# Fitting a minibinder to a DUF4180 domain-containing protein

This site on a DUF4180 domain-containing protein poses a mixed chemical problem. Its mostly helical surface sets hydrophobic side chains among charged and polar ones, so a binder must bury greasy surface without stranding groups that would rather stay in water. The binder here is an 83-residue minibinder. Nothing below is measured by experiment: both the structures and the effects on binding are computed predictions.

Target sequence: MEIKVDHKNGSKVAIIISDDIVINNVNDALDLLAVVHYDNGCEKMLVKKENINDDFFELKTGLAGEILQKYTNYHMKIAIVGEFEGYNSKSLNDFIYECNQGNNVFFKRTSAEALAELHGLKPV

Starting binder sequence: SERKEKIMRMINLAKFLKFFNMPLDNIVEALQDYNEDDGLDEEIAEVLEEFAELAEAEDDEEKLEEIYQELIMALMQLYLESN

Modelled complex:
Amino acid sequence: MEIKVDHKNGSKVAIIISDDIVINNVNDALDLLAVVHYDNGCEKMLVKKENINDDFFELKTGLAGEILQKYTNYHMKIAIVGEFEGYNSKSLNDFIYECNQGNNVFFKRTSAEALAELHGLKPV
Amino acid sequence: SERKEKIMRMINLAKFLKFFNMPLDNIVEALQDYNEDDGLDEEIAEVLEEFAELAEAEDDEEKLEEIYQELIMALMQLYLESN
Repeated sequence: MEIKVDHKNGSKVAIIISDDIVINNVNDALDLLAVVHYDNGCEKMLVKKENINDDFFELKTGLAGEILQKYTNYHMKIAIVGEFEGYNSKSLNDFIYECNQGNNVFFKRTSAEALAELHGLKPV
Repeated sequence: SERKEKIMRMINLAKFLKFFNMPLDNIVEALQDYNEDDGLDEEIAEVLEEFAELAEAEDDEEKLEEIYQELIMALMQLYLESN
């Protein structure tokens, strides 16, 4: 796992780079939060969808709920980059929509969109 | 019991969706879907149908917050009544 820090106008985003699952469970997510915050000085992260256990995207498993509530409570913003239009779950699609209307959790198709959102930039 | 565990997972799901500002009617819909997927419980289904109707009939945010709290209490009561 490698972390690159993207800088924009005093804002910092930790970009998580890996070929493997980085967030497999709640403990992995908390370890990642600690590395992002204490080792890299970031309060914002970008993670690829393929680096997250697919159970995260089944709301009934509780994985997303526990991770994202803890991240929000610890003031860690997260953007997840990948394809989200293929899900047949209405509740998951509604959740993704509501997160994107908020300020803490974002689901975006591209790293460019995710970085723009995390840095607080208006879409062009 | 399995029923107690199911109800507690439903309460936790509702609270999670609420934390991320999911509208009440969508929260009730997610609970209805969970109940059907996990082996339909008719008593839970009747409670959820009542709250689906209440949520759909109301537009006042303060009243919707009260209905949400009543939903949580109704689920907790079913939890406590289960063995």

Each mutant is made from, and compared with, the working design, meaning the best-ranked sequence so far. Substitutions are always in the binder, and target residues are identified as such.

## The first helix and the adjoining loop

Mutant 1: Are F19→W and A30→V worth making? F19, in the first helix, rests against target Q69 and T72, while A30, in the second, grazes target S91.

Result: Probably not; binding is predicted to fall sharply. The mutant has no reliable modelled position on the target, so neither enlarged side chain can be singled out.

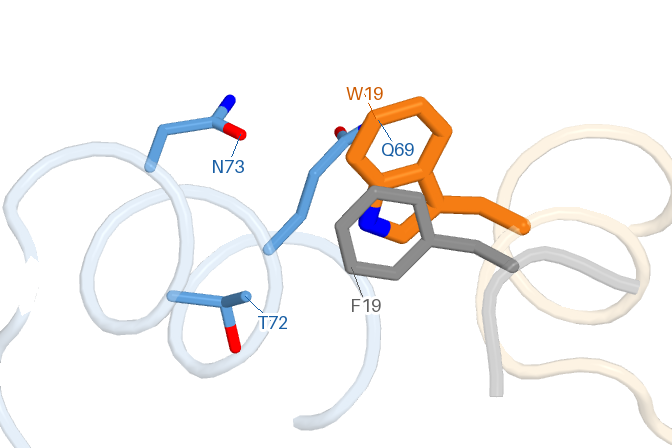
F19→W beside target Q69, T72 and N73, with the old side chain gray, the new one orange and target residues blue. Throughout, dashed lines are the polar contacts of just the one model drawn; the text goes by what most predictions agree on, which may be fewer bonds.

Mutant 2: Does F19→W with P23→K enhance affinity? F19 lies on target Q69 and T72, and the loop residue P23 meets target E98.

Result: No, predicted affinity is greatly diminished, and the binding geometry is uncertain. Tryptophan has now appeared in two losses and may be too bulky, but each time it comes with another substitution.

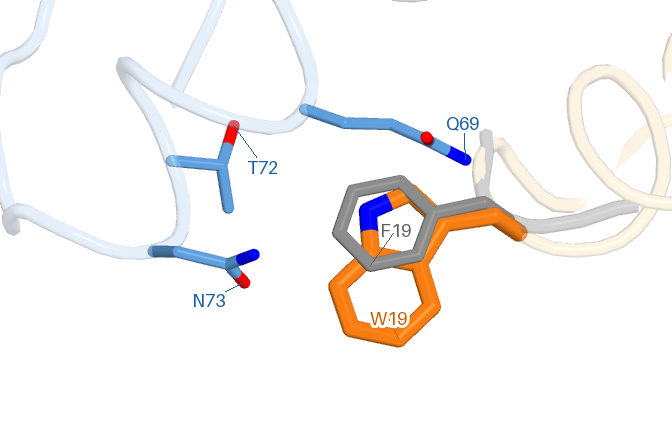
F19→W with target Q69, T72 and N73.

Mutant 3: Would L17→I and P23→Y leave binding unaffected? L17 lightly brushes target L59 and F95, while P23 sits against target E98.

Result: No, binding is expected to drop steeply, and no dependable complex emerges. A beta-branched residue could strain the helix, or losing proline could loosen the loop.

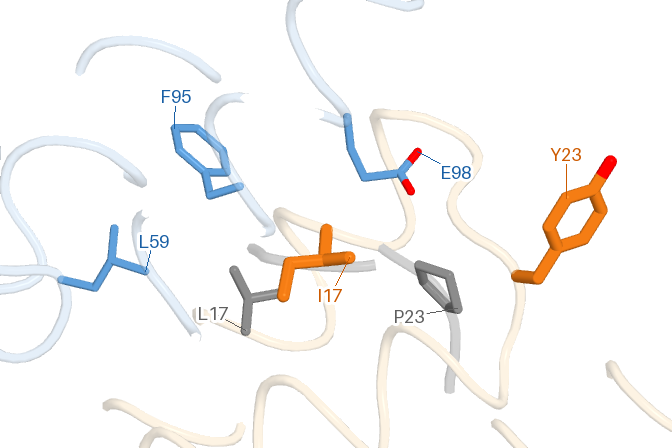
L17→I and P23→Y with target L59, F95 and E98.

## Around target K60 and G62

Mutant 4: Is there anything to gain from Y34→F and L40→G? Y34, in the second helix, leans on target K60, and the loop residue L40 has no lasting target contact.

Result: Probably, yes. A gain in binding is predicted, and both substitutions enter the working design. F34 still meets target K60, and binder R9 gains a hydrogen bond to that lysine's backbone. Removing the hydroxyl may let this region settle more comfortably, although G40 could also contribute.

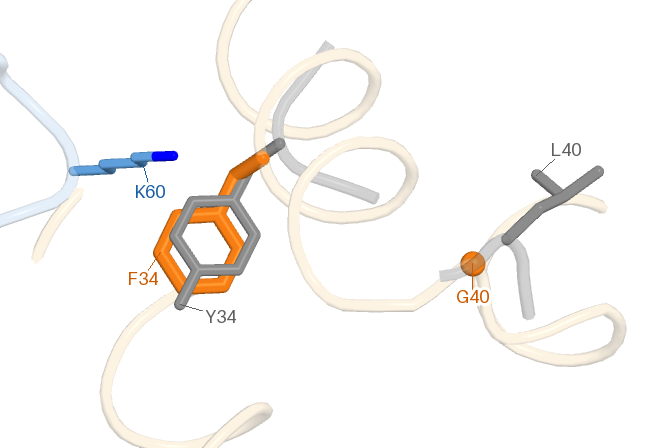
Y34→F and L40→G with target K60.

Mutant 5: Does F16→Q raise affinity over the working design? F16, in the first helix, spreads across target L59, A64, G65, Q69 and F95.

Result: Yes, predicted affinity is enhanced, and Q16 is carried forward. It lies against target G65 and hydrogen-bonds to the backbone of target G62, while binder F20 loses touch with target V105. Glycines leave the backbone accessible, which plausibly makes an amide a better partner here than a broad ring.

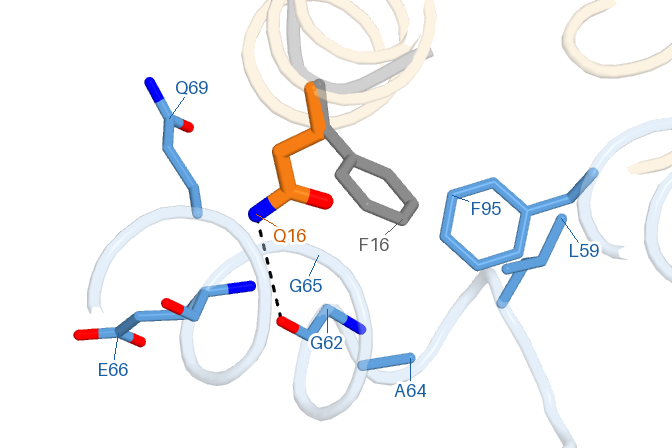
F16→Q with target residues including L59, G62, G65, Q69 and F95.

## The binder's aromatic pair

Mutant 6: Is binding indifferent to F19→N and P23→K? F19 covers target Q69 and T72, and P23 touches target E98.

Result: No, a large drop is predicted, with no trustworthy placement of the binder. Lysine near a glutamate looks attractive, but any such attraction apparently cannot offset giving up both the ring and the proline.

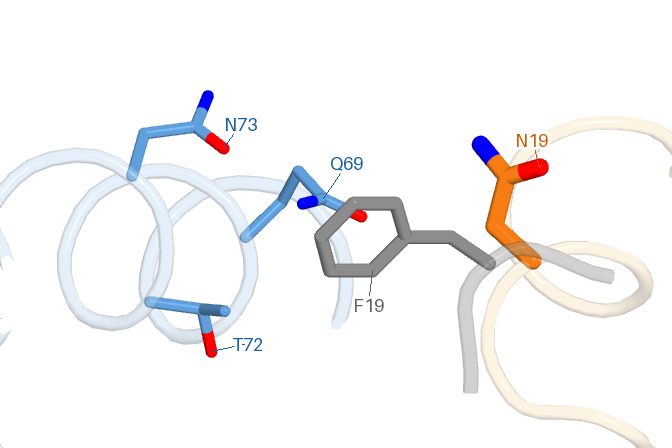
F19→N with target Q69, T72 and N73.

Mutant 7: Is F20→V worthwhile? F20, in the first helix, nestles among target L68, Q69, F95 and C99.

Result: Probably not; predicted binding falls a long way. V20 touches target F95, E98 and C99 but no longer reaches L68 or Q69. Binder Q16 gains hydrogen bonds to the target backbone, while R9 loses its own and P23 parts from target E98. Valine seems too short to fill this largely hydrophobic patch.

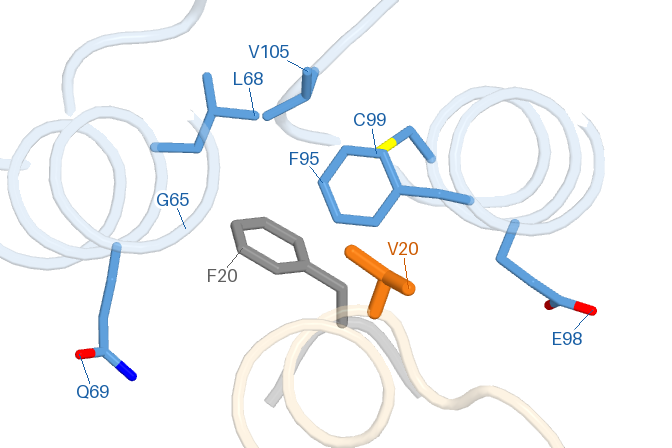
F20→V with target residues including L68, Q69, F95, E98 and C99.

Mutant 8: Do F19→N and F20→L improve affinity? Between them, the two rings contact target L68, Q69, T72, F95 and C99.

Result: No, computed affinity is much diminished, and the binder cannot be placed with confidence. Keeping position 20 hydrophobic appears insufficient when both rings are removed.

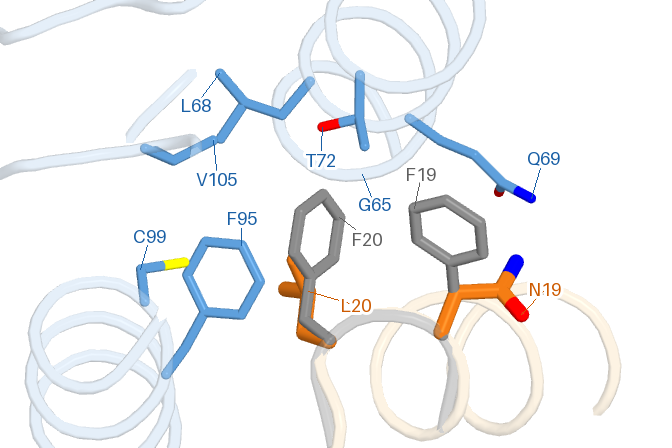
F20→L and F19→N, overlaid on the working design's pose, with target residues including L68, Q69, T72 and F95.

Mutant 9: Is it true that F20→Y and P23→R would leave binding unchanged? F20 contacts target L68, Q69, F95 and C99, and P23 lies against target E98.

Result: No, binding is predicted to drop heavily, and the modelled complex is too uncertain to interpret. Burying a hydroxyl and freeing the loop are both possible costs.

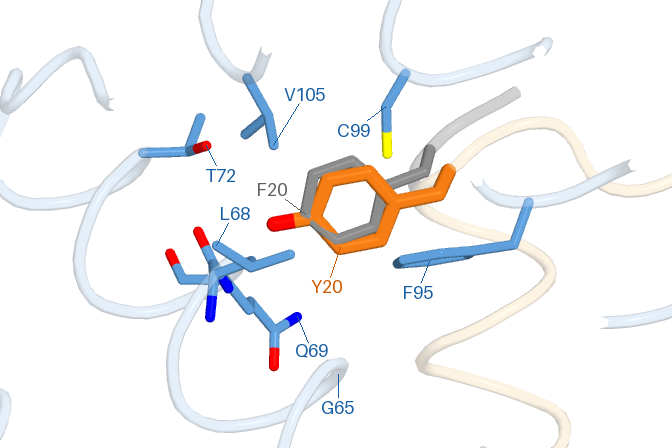
F20→Y with target residues including L68, Q69, F95 and C99.

## From target S91 across to T72

Mutant 10: Would D33→E pay off? D33, in the second helix, only just reaches target S91.

Result: Probably, yes. Stronger binding is predicted, and E33 joins the working design. It rests on target S91 and hydrogen-bonds to target S89 and S91, as well as to the backbone of target K90 and S91. The charge is unchanged, so the likely benefit is reach: an extra methylene brings the carboxylate to these donors.

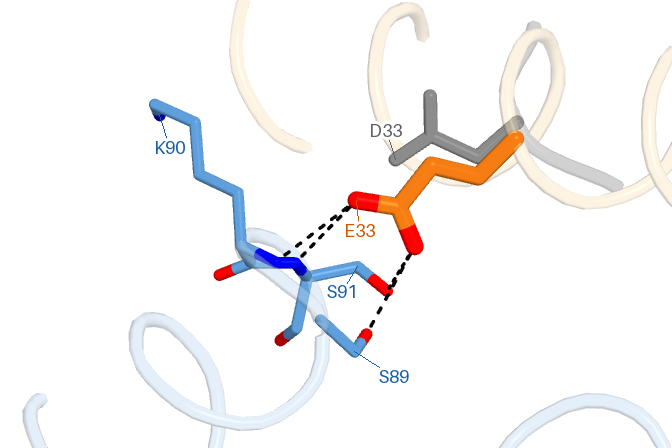
D33→E with target S89, K90 and S91.

Mutant 11: Does F19→S bind more tightly than the working design? The ring being replaced lies over target Q69 and T72.

Result: No, predicted affinity is far lower. S19 hydrogen-bonds to target Q69, but binder Q16 loses its bond to target G62 and binder F20 loses contact with target C99. The ring probably steadies neighbouring contacts in a way that a small polar group cannot.

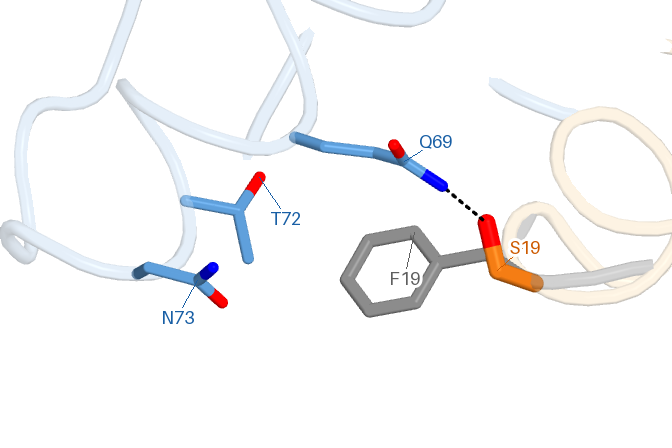
F19→S with target Q69, T72 and N73.

Mutant 12: Can M22→H be made without affecting binding? M22 extends from the loop onto target D94 and F95.

Result: No, a steep fall is expected. H22 touches target F95 and E98 but not D94. Binder P23 loses its contact with target E98, although E29 gains packing against target K90. A rigid, polar ring probably follows this surface less well than flexible methionine does.

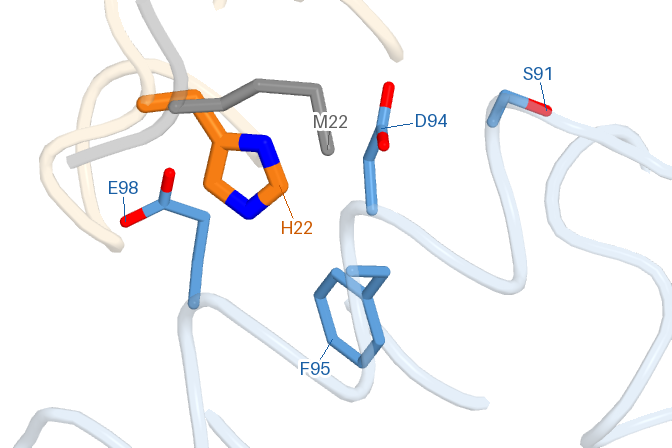
M22→H with target S91, D94, F95 and E98.

## The second helix and the target's charged edge

Mutant 13: Are N21→G and E33→D worth adopting? N21, in the loop, skims target E98, while E33 hydrogen-bonds with target S89, K90 and S91.

Result: Probably not; binding is predicted to fall. G21 still skims target E98, but D33 keeps only a faint contact with target S91, and binder Q16 loses its bond to target G62. This fits the need for reach inferred from mutant 10, though glycine may share the cost.

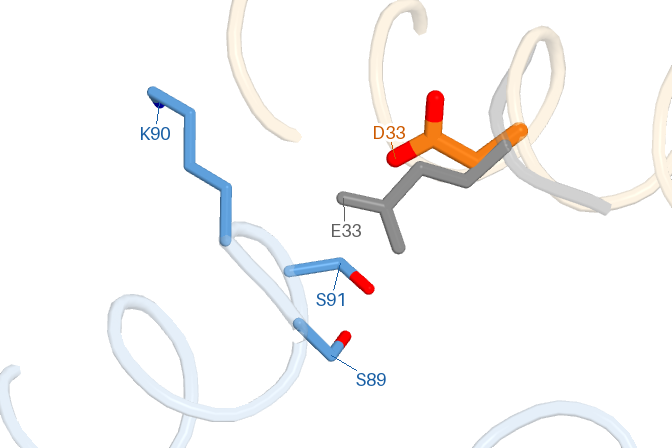
E33→D with target S89, K90 and S91.

Mutant 14: Does E29→D enhance affinity? E29 forms a salt bridge with target K90 but also sits near the like charge of target D94.

Result: No, predicted affinity is comparable, and the working design keeps E29. D29 retains the salt bridge and avoids the close approach to target D94, which suggests that easing this repulsion is worth little by itself.

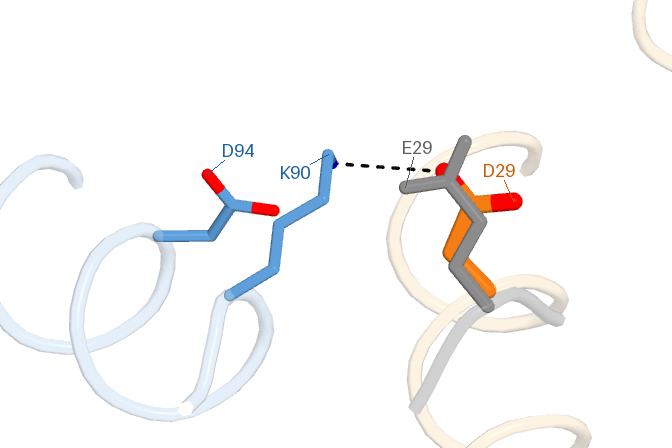
E29→D with target K90 and D94.

Mutant 15: Would binding stay the same with F19→D and E33→Q? F19 presses on target Q69 and T72, and E33 bonds to the target's S89 to S91 stretch.

Result: No, computed binding drops greatly, with no convincing bound arrangement. Losing the ring could be enough, judging by mutant 11, so the effect of neutralizing position 33 remains unknown.

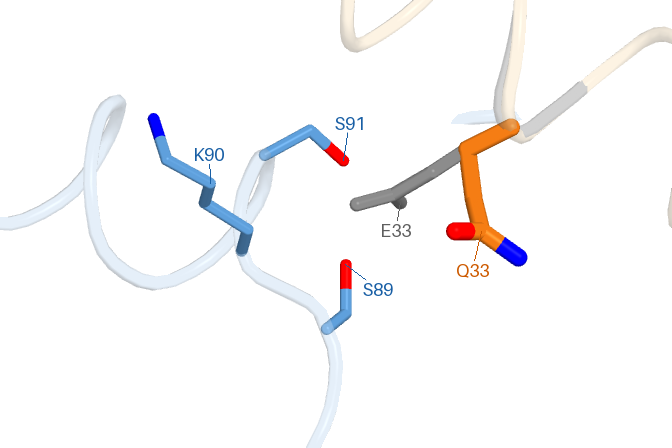
E33→Q, overlaid on the working design's pose, with target S89, K90 and S91.

Mutant 16: Is it worth combining N26→K and E29→G? N26, in the second helix, makes glancing contact with target K90 and D94. E29 pairs with that same lysine, close to the aspartate.

Result: Probably, yes. A gain in binding is predicted, and both substitutions are kept. K26 lies along target D94 and forms a salt bridge with target E98, which binder M22 now also touches. G29 has no steady target contact. The more positive helix plausibly suits these two acids well enough to outweigh the lost bridge, but neither substitution is tested alone.

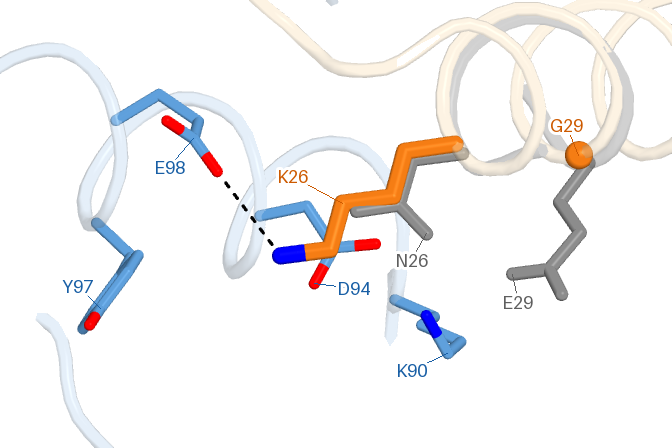
N26→K and E29→G with target K90, D94, Y97 and E98.

## The target surface from K60 to T72

Mutant 17: Do K15→Q and F34→Y strengthen affinity? K15, in the first helix, makes no persistent target contact, and F34 rests on target K60.

Result: No, modelled affinity is diminished. Q15 likewise has no steady contact and Y34 still meets target K60, but binder R9 loses its bond to that residue's backbone. This mirrors mutant 4 and points toward the hydroxyl, although both comparisons include a second substitution.

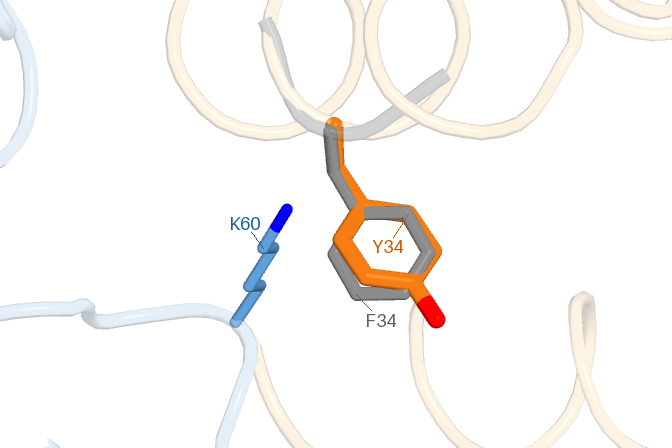
F34→Y with target K60.

Mutant 18: Is it true that F19→T and F20→Y would make no difference to binding? F19 contacts target Q69 and T72, and F20 sits among target L68, Q69, F95 and C99.

Result: No, a large loss is predicted. Y20 keeps most of the old packing and hydrogen-bonds to the backbone of target L68 and Q69. However, T19 has no stable target contact, and binder Q16 loses its bond to target G62. The missing ring at position 19 may explain the loss, leaving tyrosine's own effect unresolved.

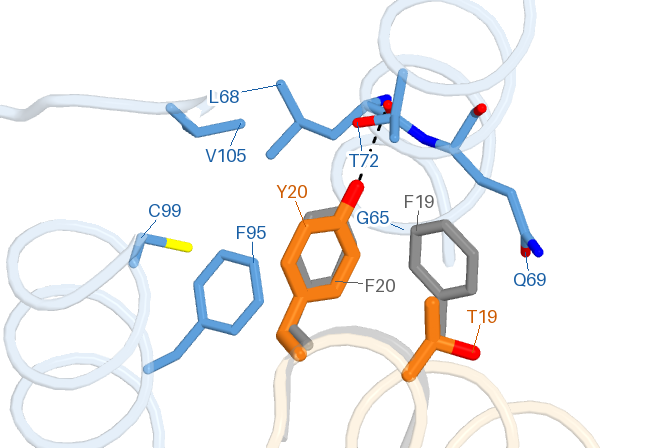
F20→Y and F19→T with target residues including L68, Q69, T72, F95 and C99.

## The whole interface

The best design overall is mutant 16, which carries F16→Q, N26→K, E29→G, D33→E, Y34→F and L40→G. It is predicted to bind far better than the starting sequence, and its interface is modelled with confidence.

Final binder sequence: SERKEKIMRMINLAKQLKFFNMPLDKIVGALQEFNEDDGGDEEIAEVLEEFAELAEAEDDEEKLEEIYQELIMALMQLYLESN

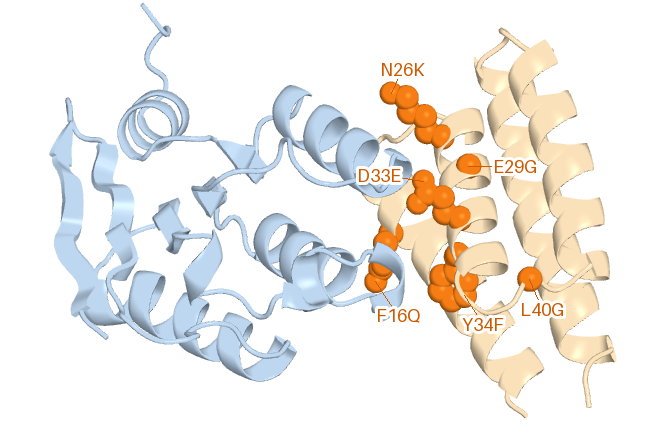
The whole final complex, with the target pale blue, the binder pale orange and side chains that differ from the start as orange spheres.

What does this target want from a binder? The predictions favor a hydrophobic centre, with phenylalanine at 19 over target Q69 and T72, phenylalanine at 20 against target L68, F95 and C99, and flexible methionine at 22. Binder L13 and L17 add packing on target L59 and F95, respectively.

Around that centre, they favor polar side chains that reach specific partners: glutamine at 16 for the backbone of target G62, glutamate at 33 for target S89 to S91, and lysine at 26, tested only alongside G29, for target E98. Target K60 is held by binder F34, a backbone hydrogen bond from R9 and a salt bridge from D37.

The predictions argue against shrinking either central ring, placing histidine at 22 or shortening the acid at 33. Replacing P23 and restoring tyrosine at 34 also look unfavorable, though that evidence comes only from paired substitutions. New hydrogen bonds appear to help when the packing at positions 19 and 20 is preserved, and they do not make up for its loss.